A tryptophan sits on an exposed strand of the target, a minor capsid protein from Vagococcus, next to a cluster of other aromatic side chains. The starting design, a 93-residue minibinder, pairs its first strand with that strand, pairs its third with the target's N-terminal strand, and lays its second helix along the target's C-terminal helix. All structures and outcomes here come from computation, and none from experiment.

Target sequence: MSGVRIKIQTTGMKDKIKNAGKIAQEAVSVQIAVDSNEYIPKEFGALEASVFADSNFSRGQIIWGVHYAVFVYYGLHMRLRTDKNRNASHLWFEVAKTQKMGDWMRLVSNVYKKEL

Starting binder: DKDDKKKVRILLDVEDDDDVNENDIYLDWGAFFGYAFSILLKEKSGIPFTDKNGLAIMDVDLESDADSIDIDVSPDGKTSTVRIGDKKLTLKN

Folding the sequences together gives this model.
């Protein structure tokens, strides 16, 4: 006994999926940078700014490019100023991810929905 | 290249010719694509595509120039077979 058969026309879909993916990846990469920066201590303004200068968002590369970035990111024993930013943290990308991953996935889904 | 090790880099998609280092952090782009594609298939077919944990997991290589996606739902409604060109997936509904 046959179940239900559904056929979805996908002519040209490979190119549309590739194009939508490029758009989605760039958009979510920018959003990740913005969301992660909410957790960077305000005294590190150059660090915060570097993600917009050093990243290649169109290739899904998000880069805080100052020469001390890894030290601040992993410096778990480093005391961080919180008087200007209560959310200031090391591991700012990981903190943003735990809060925003669902929103990032939804952003990507919306781009595919619009472009396909 | 030594300067890249001092930077914090999040990489969503890495090509074979990209320079990477041991401190790079990877974000699974395949998970984003699988989520988005499962939503599109659900909208087009009315069938939810989820794993046993309720998450959409699609590892489908759509490099073929297939003209359609064919979905056959089993008579008991518990499984779906998805065909895209010569690729085939069996998913639990």
């Amino acid at each position: 006994m046959s179940g239900v058969r559904i056929k979805i026309q996908t002519t040209g879909m490979k190119d549309k999926i590739k194009n939508a993916g490029k758009i989605a990846q760039e958009a979510v990469s920018v959003q990740i940078a913005v969301d992660s920066n909410e957790y960077i201590p305000k005294e590190f303004g150059a660090l915060e700014a570097s993600v917009f200068a050093d990243s290649n968002f169109s290739r899904g590369q998000i880069i805080w490019g100052v020469h001390y970035a890894v030290f601040v990111y992993y410096g778990l024993h480093m005391r961080l100023r919180t008087d200007k930013n209560r959310n200031a943290s090391h591991l700012w990308f990981e903190v943003a991810k735990t809060q925003k991953m669902g929103d990032w996935m939804r952003l990507v889904s919306n781009v595919y929905k619009k472009e396909l | 290249d030594k300067d890249d090790k001092k930077k914090v880099r999040i990489l969503l998609d890495v090509e074979d010719d990209d320079d990477v280092n041991e401190n790079d952090i990877y974000l699974d782009w395949g998970a984003f694509f699988g989520y988005a594609f499962s939503i599109l298939l659900k909208e087009k077919s009315g069938i939810p595509f989820t794993d046993k944990n309720g998450l959409a997991i699609m590892d489908v290589d759509l490099e073929s120039d297939a003209d359609s996606i064919d979905i056959d739902v089993s008579p008991d409604g518990k499984t779906s077979t998805v065909r895209i060109g010569d690729k085939k997936l069996t998913l639990k509904n």

Each candidate mutates the current lead, initially the starting binder, and is compared with it.

## Candidate 1: Leu12Thr/Ser68Glu

Does Leu12Thr/Ser68Glu improve predicted binding, or is it a liability?

Result: It's a liability. In a binder loop, Thr12 keeps leucine's contacts with target Gly60 and adds hydrogen bonds to that residue's backbone and to target Gln25. On the third strand, Glu68 forms a salt bridge with target Lys7. These gains leave the decline unexplained, and neither mutation can be blamed alone.

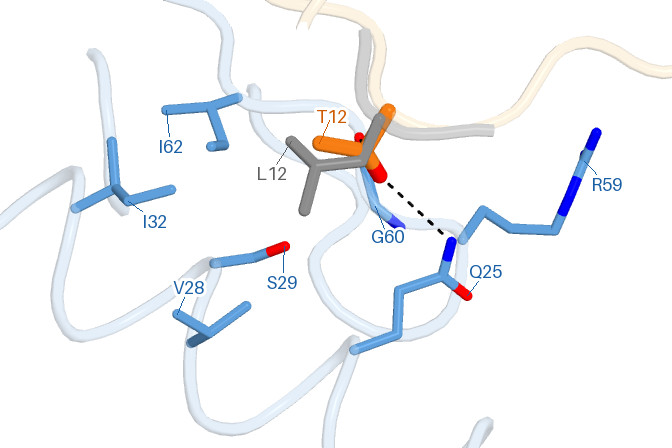
Leu12Thr near target Gln25 and Gly60, with the old side chain gray, the new one orange and target residues blue. Throughout, dashed lines are the polar contacts of just the one model drawn; the discussion ignores those that don't recur across predictions.

## Candidate 2: Arg9Tyr

Is predicted binding preserved, improved, or reduced following Arg9Tyr?

Result: Sharply reduced. Arg9, on the binder's first strand, rests against target Ile63. With tyrosine there, no reliable complex emerges, so a rigid ring may fit less well than arginine's flexible chain.

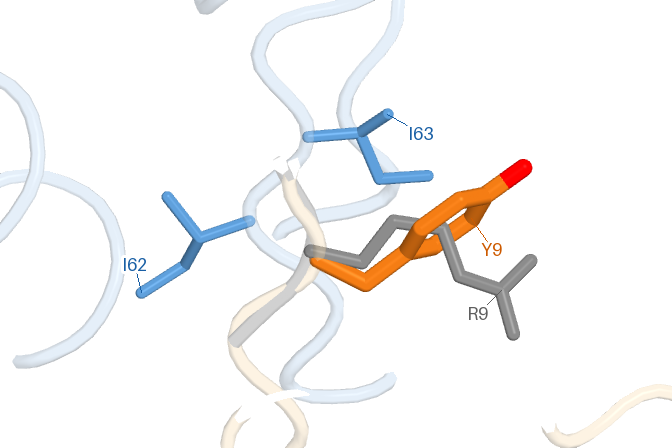
Arg9Tyr beside target Ile62 and Ile63.

## Candidate 3: Arg9Trp

Is modelled binding lost with Arg9Trp?

Result: Yes, it declines steeply. Again the binder's placement becomes uncertain. Both aromatic replacements add rigid bulk and remove a positive charge, and either change could be responsible.

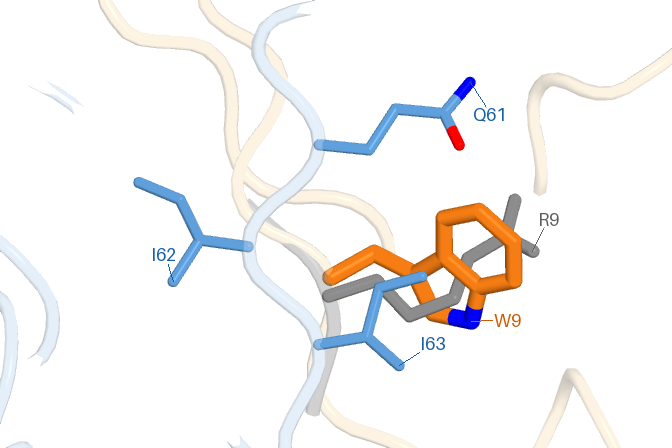
Arg9Trp near target Gln61, Ile62 and Ile63.

## Candidate 4: Ser45Ile

Does the Ser45Ile variant show enhanced predicted affinity over the current lead?

Result: No, comparable. At the end of the second helix, isoleucine touches target Ile6 as serine does. Binder Lys44 and Ile47 lose their contacts with target Ile8 and Ile6, respectively, perhaps offsetting the added hydrophobic surface.

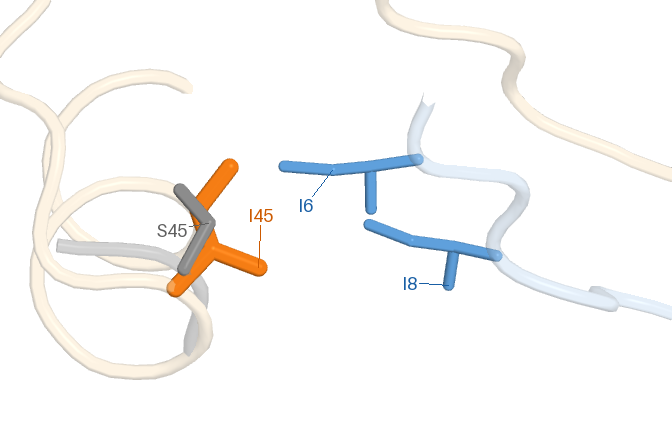
Ser45Ile beside target Ile6 and Ile8.

## Candidate 5: Asp13Ala/Asp67Tyr

Is Asp13Ala/Asp67Tyr expected to help binding or hinder it?

Result: Neither; it's neutral. Loop position 13 only grazes the target with either side chain. In another loop, Tyr67 gives up aspartate's backbone pairing with target Thr10 and Thr11 but retains a hydrogen bond to Thr10, suggesting that this edge can loosen.

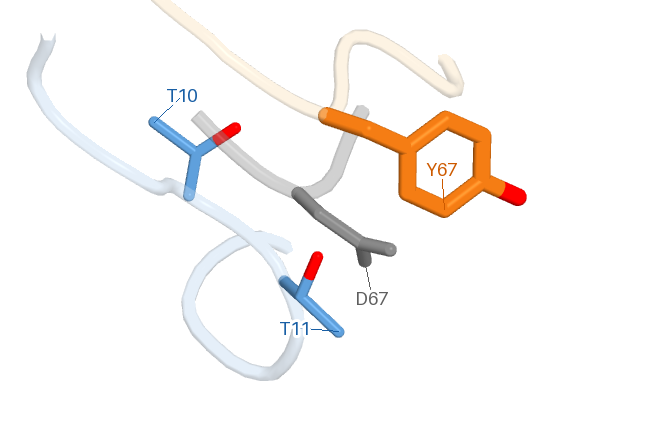
Asp67Tyr beside target Thr10 and Thr11.

## Candidate 6: Lys5Asn/Lys6Met

Is computed binding preserved, improved, or reduced following Lys5Asn/Lys6Met?

Result: Preserved. In the lead's first helix, Lys5 brushes target Val70, while Lys6 touches target His67 and makes backbone hydrogen bonds with Ala69 and Val70. Neither replacement holds a stable contact, but the binder also sits differently, which clouds any lesson about these positions.

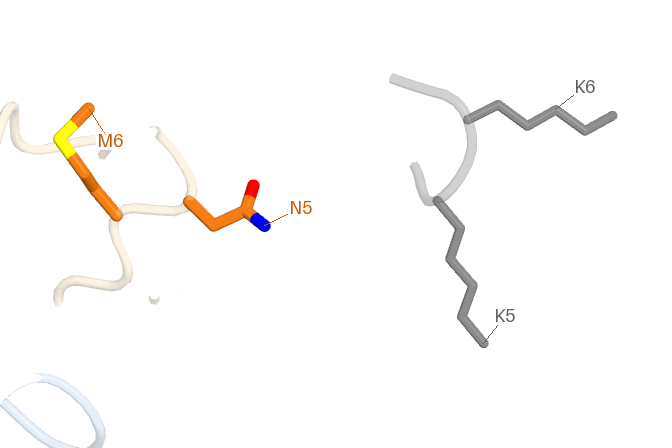
Lys5Asn/Lys6Met, with the old binder laid onto the new pose and no target residue near enough to draw.

## Candidate 7: Ala36His

Is predicted binding lost with Ala36His?

Result: No, it's preserved. Ala36, in the second helix, nestles against target Val108, Ser109 and Tyr112. Histidine leaves Val108, hydrogen-bonds to Ser109 and reaches target Lys113. The site appears to accept a larger polar residue without rewarding it.

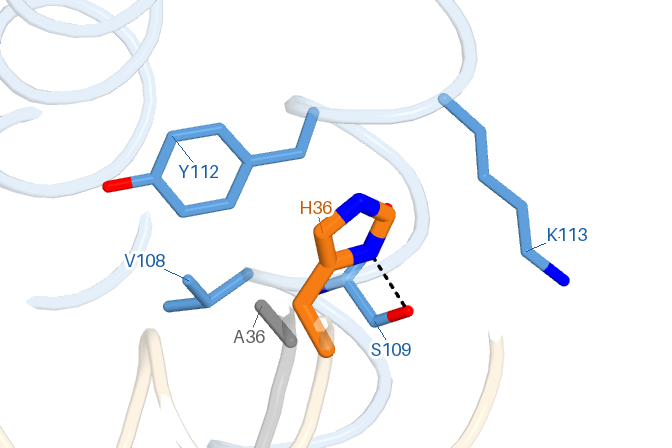
Ala36His among target Val108, Ser109, Tyr112 and Lys113.

## Candidate 8: Val8Tyr

Does Val8Tyr enhance predicted affinity over the current lead?

Result: No, it is greatly diminished. Val8, on the first strand, pairs its backbone with target Trp64 and tucks its side chain among Trp64, Ala69, Val70, Tyr73 and Trp92. Tyrosine yields no dependable pose, probably because this pocket is too tight for its ring.

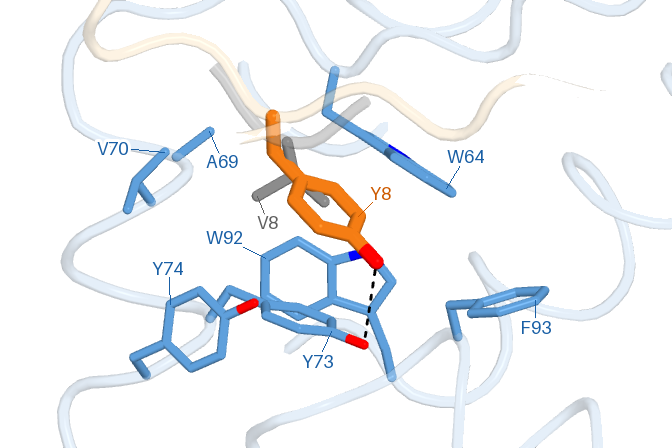
Val8Tyr surrounded by target Trp64, Ala69, Val70, Tyr73 and Trp92.

## Candidate 9: Asn23Lys

Does Asn23Lys improve modelled binding, or is it a liability?

Result: It improves binding. Asn23, in a binder loop, just skims target Tyr74, whereas lysine lies against target Val70. Lysine's long hydrocarbon stem can cover a nonpolar neighbor while its charge stays in water, which may explain the gain. This candidate becomes the current lead.

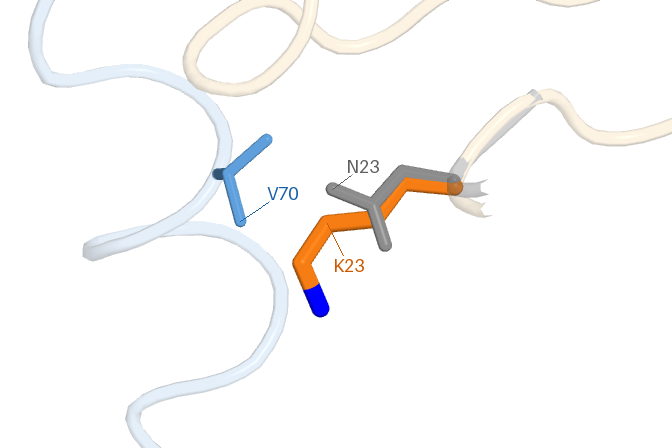
Asn23Lys beside target Val70.

## Candidate 10: Asp72Glu

Is predicted binding preserved, improved, or reduced following Asp72Glu?

Result: Preserved. On the third strand, the longer glutamate still touches target Arg5 but loses aspartate's salt bridge to it. That bridge seems to contribute little, as is common for exposed charge pairs.

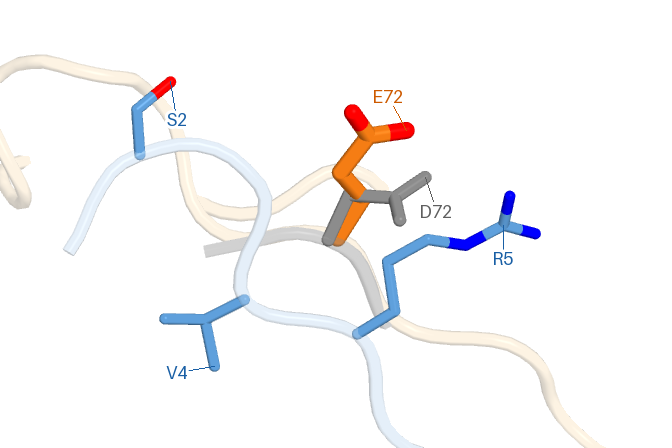
Asp72Glu near target Ser2, Val4 and Arg5.

## Candidate 11: Ile47Val/Asp61Leu

Is computed binding lost with Ile47Val/Asp61Leu?

Result: No, it's gained. The shorter Val47, in a loop, largely withdraws from target Ile6. In the third helix, Leu61 reaches target Thr10, where aspartate has no lasting contact, and binder Lys44 and Ser45 now meet target Met13 and Ile8, respectively. Better nonpolar packing is a plausible cause, though the mutations are not tested separately. Both enter the lead.

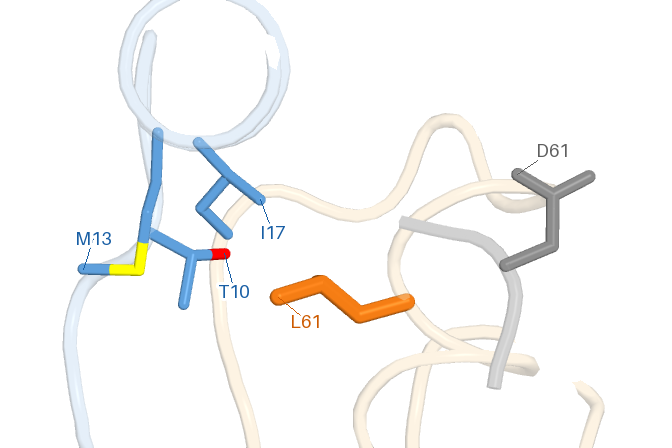
Asp61Leu near target Thr10, Met13 and Ile17, with the old binder laid onto the new pose.

## Candidate 12: Phe33Lys/Leu40Val

Does the Phe33Lys/Leu40Val variant show enhanced predicted affinity over the current lead?

Result: Yes, enhanced. Both positions lie in the second helix. Lys33 gives up phenylalanine's hold on target Ile17 and most of its contact with Tyr112, but binder Phe37 now meets target Ile17 and Leu116. Val40 keeps leucine's contact with Leu116 and adds target Tyr112 and Lys113. The pair may let the helix settle more snugly, and both are carried forward.

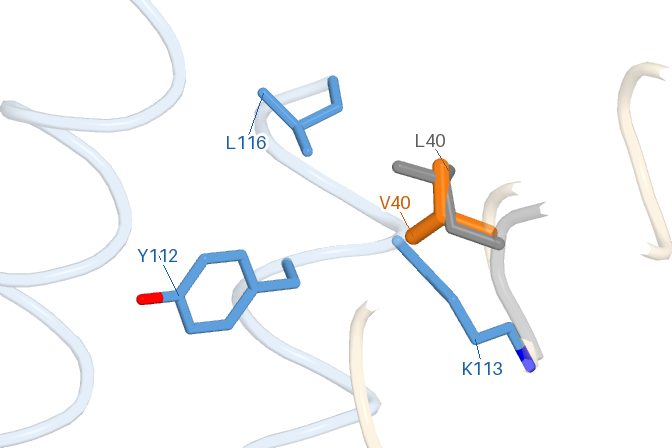
Leu40Val against target Tyr112, Lys113 and Leu116.

## Candidate 13: Leu27Pro/Ala66Asp

Does Leu27Pro/Ala66Asp improve predicted binding, or is it a liability?

Result: Neither; it's neutral. On the second strand, Pro27 keeps leucine's contact with target Phe93 but no longer reaches Lys97 or Met101. Loop residue 66 loses its hydrogen bond to target Thr10. New contacts from binder Trp29 to target Val28 and from binder Asp72 to target Arg5 may compensate.

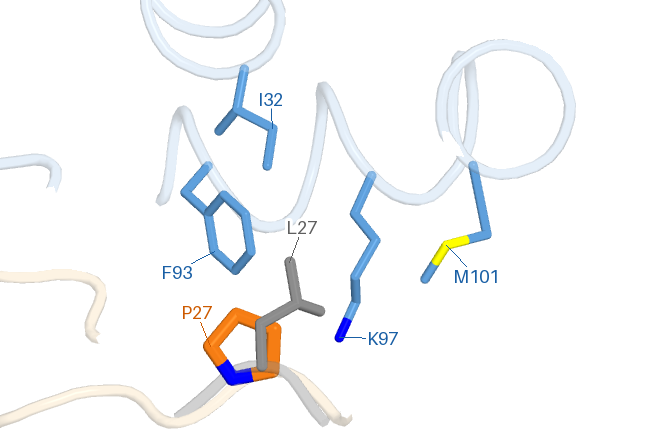
Leu27Pro near target Phe93, Lys97 and Met101.

## Candidate 14: Ile25Lys/Leu61Asp

Is modelled binding preserved, improved, or reduced following Ile25Lys/Leu61Asp?

Result: Greatly reduced. Ile25, on the second strand, covers target Tyr73 and Phe93; lysine keeps Tyr73 but trades Phe93 for a salt bridge with target Glu94. Restoring Asp61 removes leucine's contacts with target Thr10 and Ile17. Binder Ile10 and Leu27 also slip off target Trp64 and Phe93, respectively. Lost hydrophobic packing probably outweighs the bridge, though each mutation's share is unknown.

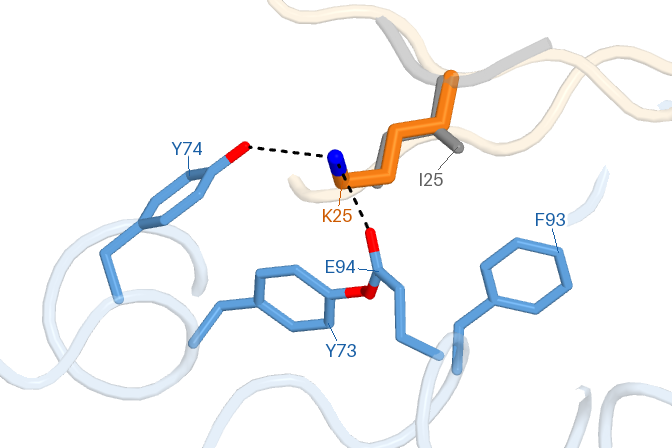
Ile25Lys among target Tyr73, Phe93 and Glu94.

## Candidate 15: Glu43Leu

Is predicted binding lost with Glu43Leu?

Result: No, it's preserved. Glu43, in the second helix, forms a salt bridge with target Lys113. Leucine cannot, but it still leans on that lysine, and the bridge appears dispensable.

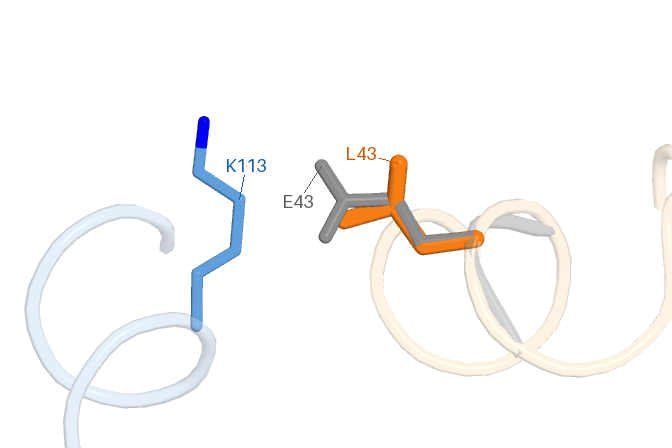
Glu43Leu beside target Lys113.

## Candidate 16: Glu43Lys

Does the Glu43Lys variant show enhanced computed affinity over the current lead?

Result: No, comparable. Reversing the charge removes the bridge and nearly all contact with target Lys113. Since acidic, nonpolar and basic residues fare alike, position 43 probably contributes little.

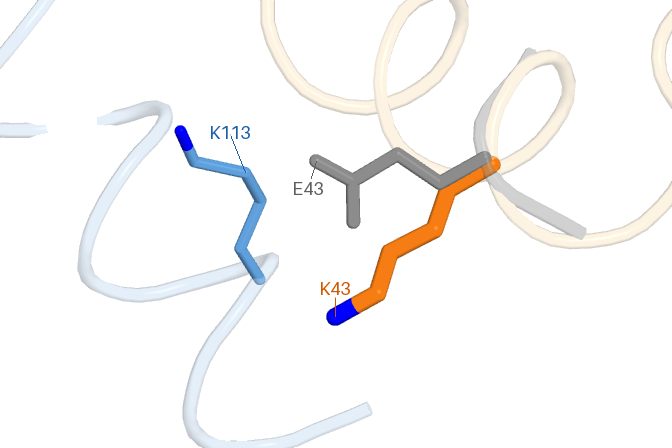
Glu43Lys near target Lys113.

## Candidate 17: Val73Ala/Thr81Ile

Is Val73Ala/Thr81Ile expected to help binding or hinder it?

Result: Neither; it's neutral. On the third strand, alanine keeps valine's backbone hydrogen bond with target Val4, which needs no particular side chain. Position 81, on the fourth strand, has no consistent target contact before or after.

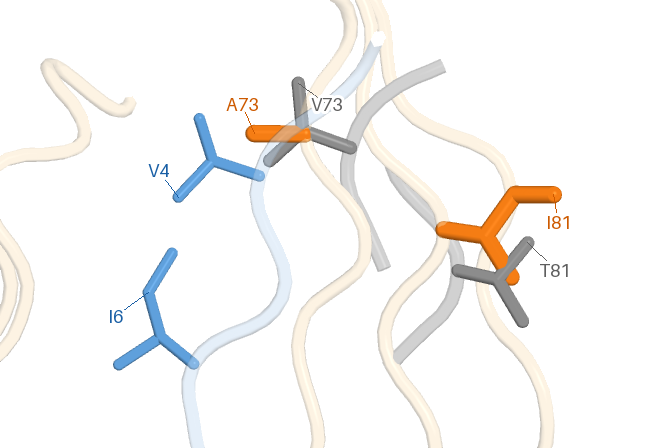
Val73Ala/Thr81Ile, with target Val4 and Ile6.

## Candidate 18: Ser68Glu/Asp72Glu

Is predicted binding preserved, improved, or reduced following Ser68Glu/Asp72Glu?

Result: Preserved. Glu68 again bridges to target Lys7, while Glu72 drifts from target Arg5, which forms a salt bridge with binder Asp70. Rearranging charge pairs along the third strand seems to offer little.

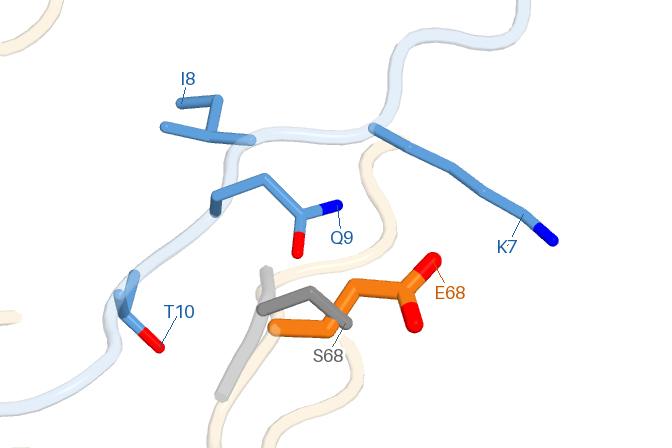
Ser68Glu near target Lys7 and Thr10.

## Candidate 19: Ile25Glu/Ala66Met

Is modelled binding lost with Ile25Glu/Ala66Met?

Result: Yes, it declines severely. No trustworthy pose remains to show what replaces Ile25's packing on target Tyr73 and Phe93, or Ala66's hydrogen bond to target Thr10. Both candidates with a charge at position 25 fare badly, which casts suspicion there, but each carries a second mutation.

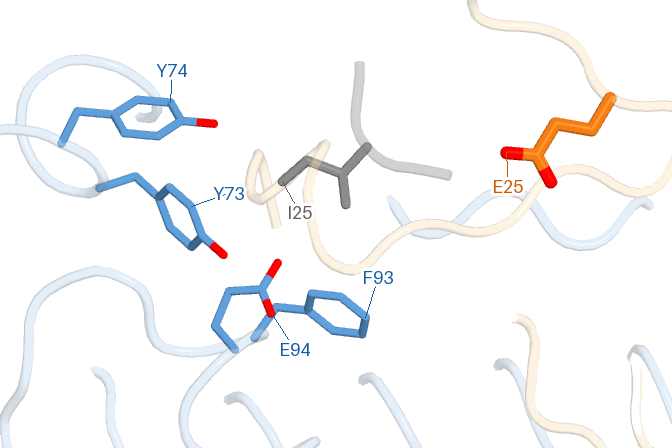
Ile25Glu near target Tyr73, Phe93 and Glu94, with the variant laid onto the earlier design's pose.

## What the predictions favor

The best design is Candidate 12, carrying Asn23Lys/Phe33Lys/Leu40Val/Ile47Val/Asp61Leu. It is predicted to bind far better than the starting binder, with a confidently modelled interface.

Final binder: DKDDKKKVRILLDVEDDDDVNEKDIYLDWGAFKGYAFSIVLKEKSGVPFTDKNGLAIMDVLLESDADSIDIDVSPDGKTSTVRIGDKKLTLKN

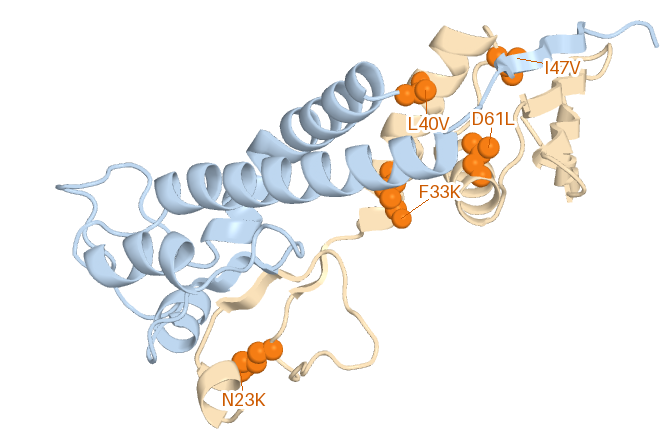
The final complex, with the target pale blue, the binder pale orange and side chains that differ from the start as orange spheres.

The predictions favor backbone pairing along two target stretches, Gly60 to Trp64 and Val4 to Thr10, supported by closely fitted nonpolar side chains. Around the target's aromatic cluster, that means a compact valine at binder position 8, isoleucine at 10 and probably a hydrophobe at 25. Arginine suits position 9, and lysine at 23 adds cover for target Val70.

Along the target's C-terminal helix, binder Trp29, Phe32, Tyr35, Phe37 and Val40 supply packing, while Leu61 covers target Thr10 and Ile17. These assignments are less certain, because the residues are either untested or changed only alongside others.

Avoid tyrosine at binder position 8 and large aromatics at 9, and be wary of charge at 25 or aspartate at 61. Salt bridges to target Arg5, Lys7 and Lys113 bring little predicted benefit, so the models favor protecting hydrophobic fit over adding charge pairs.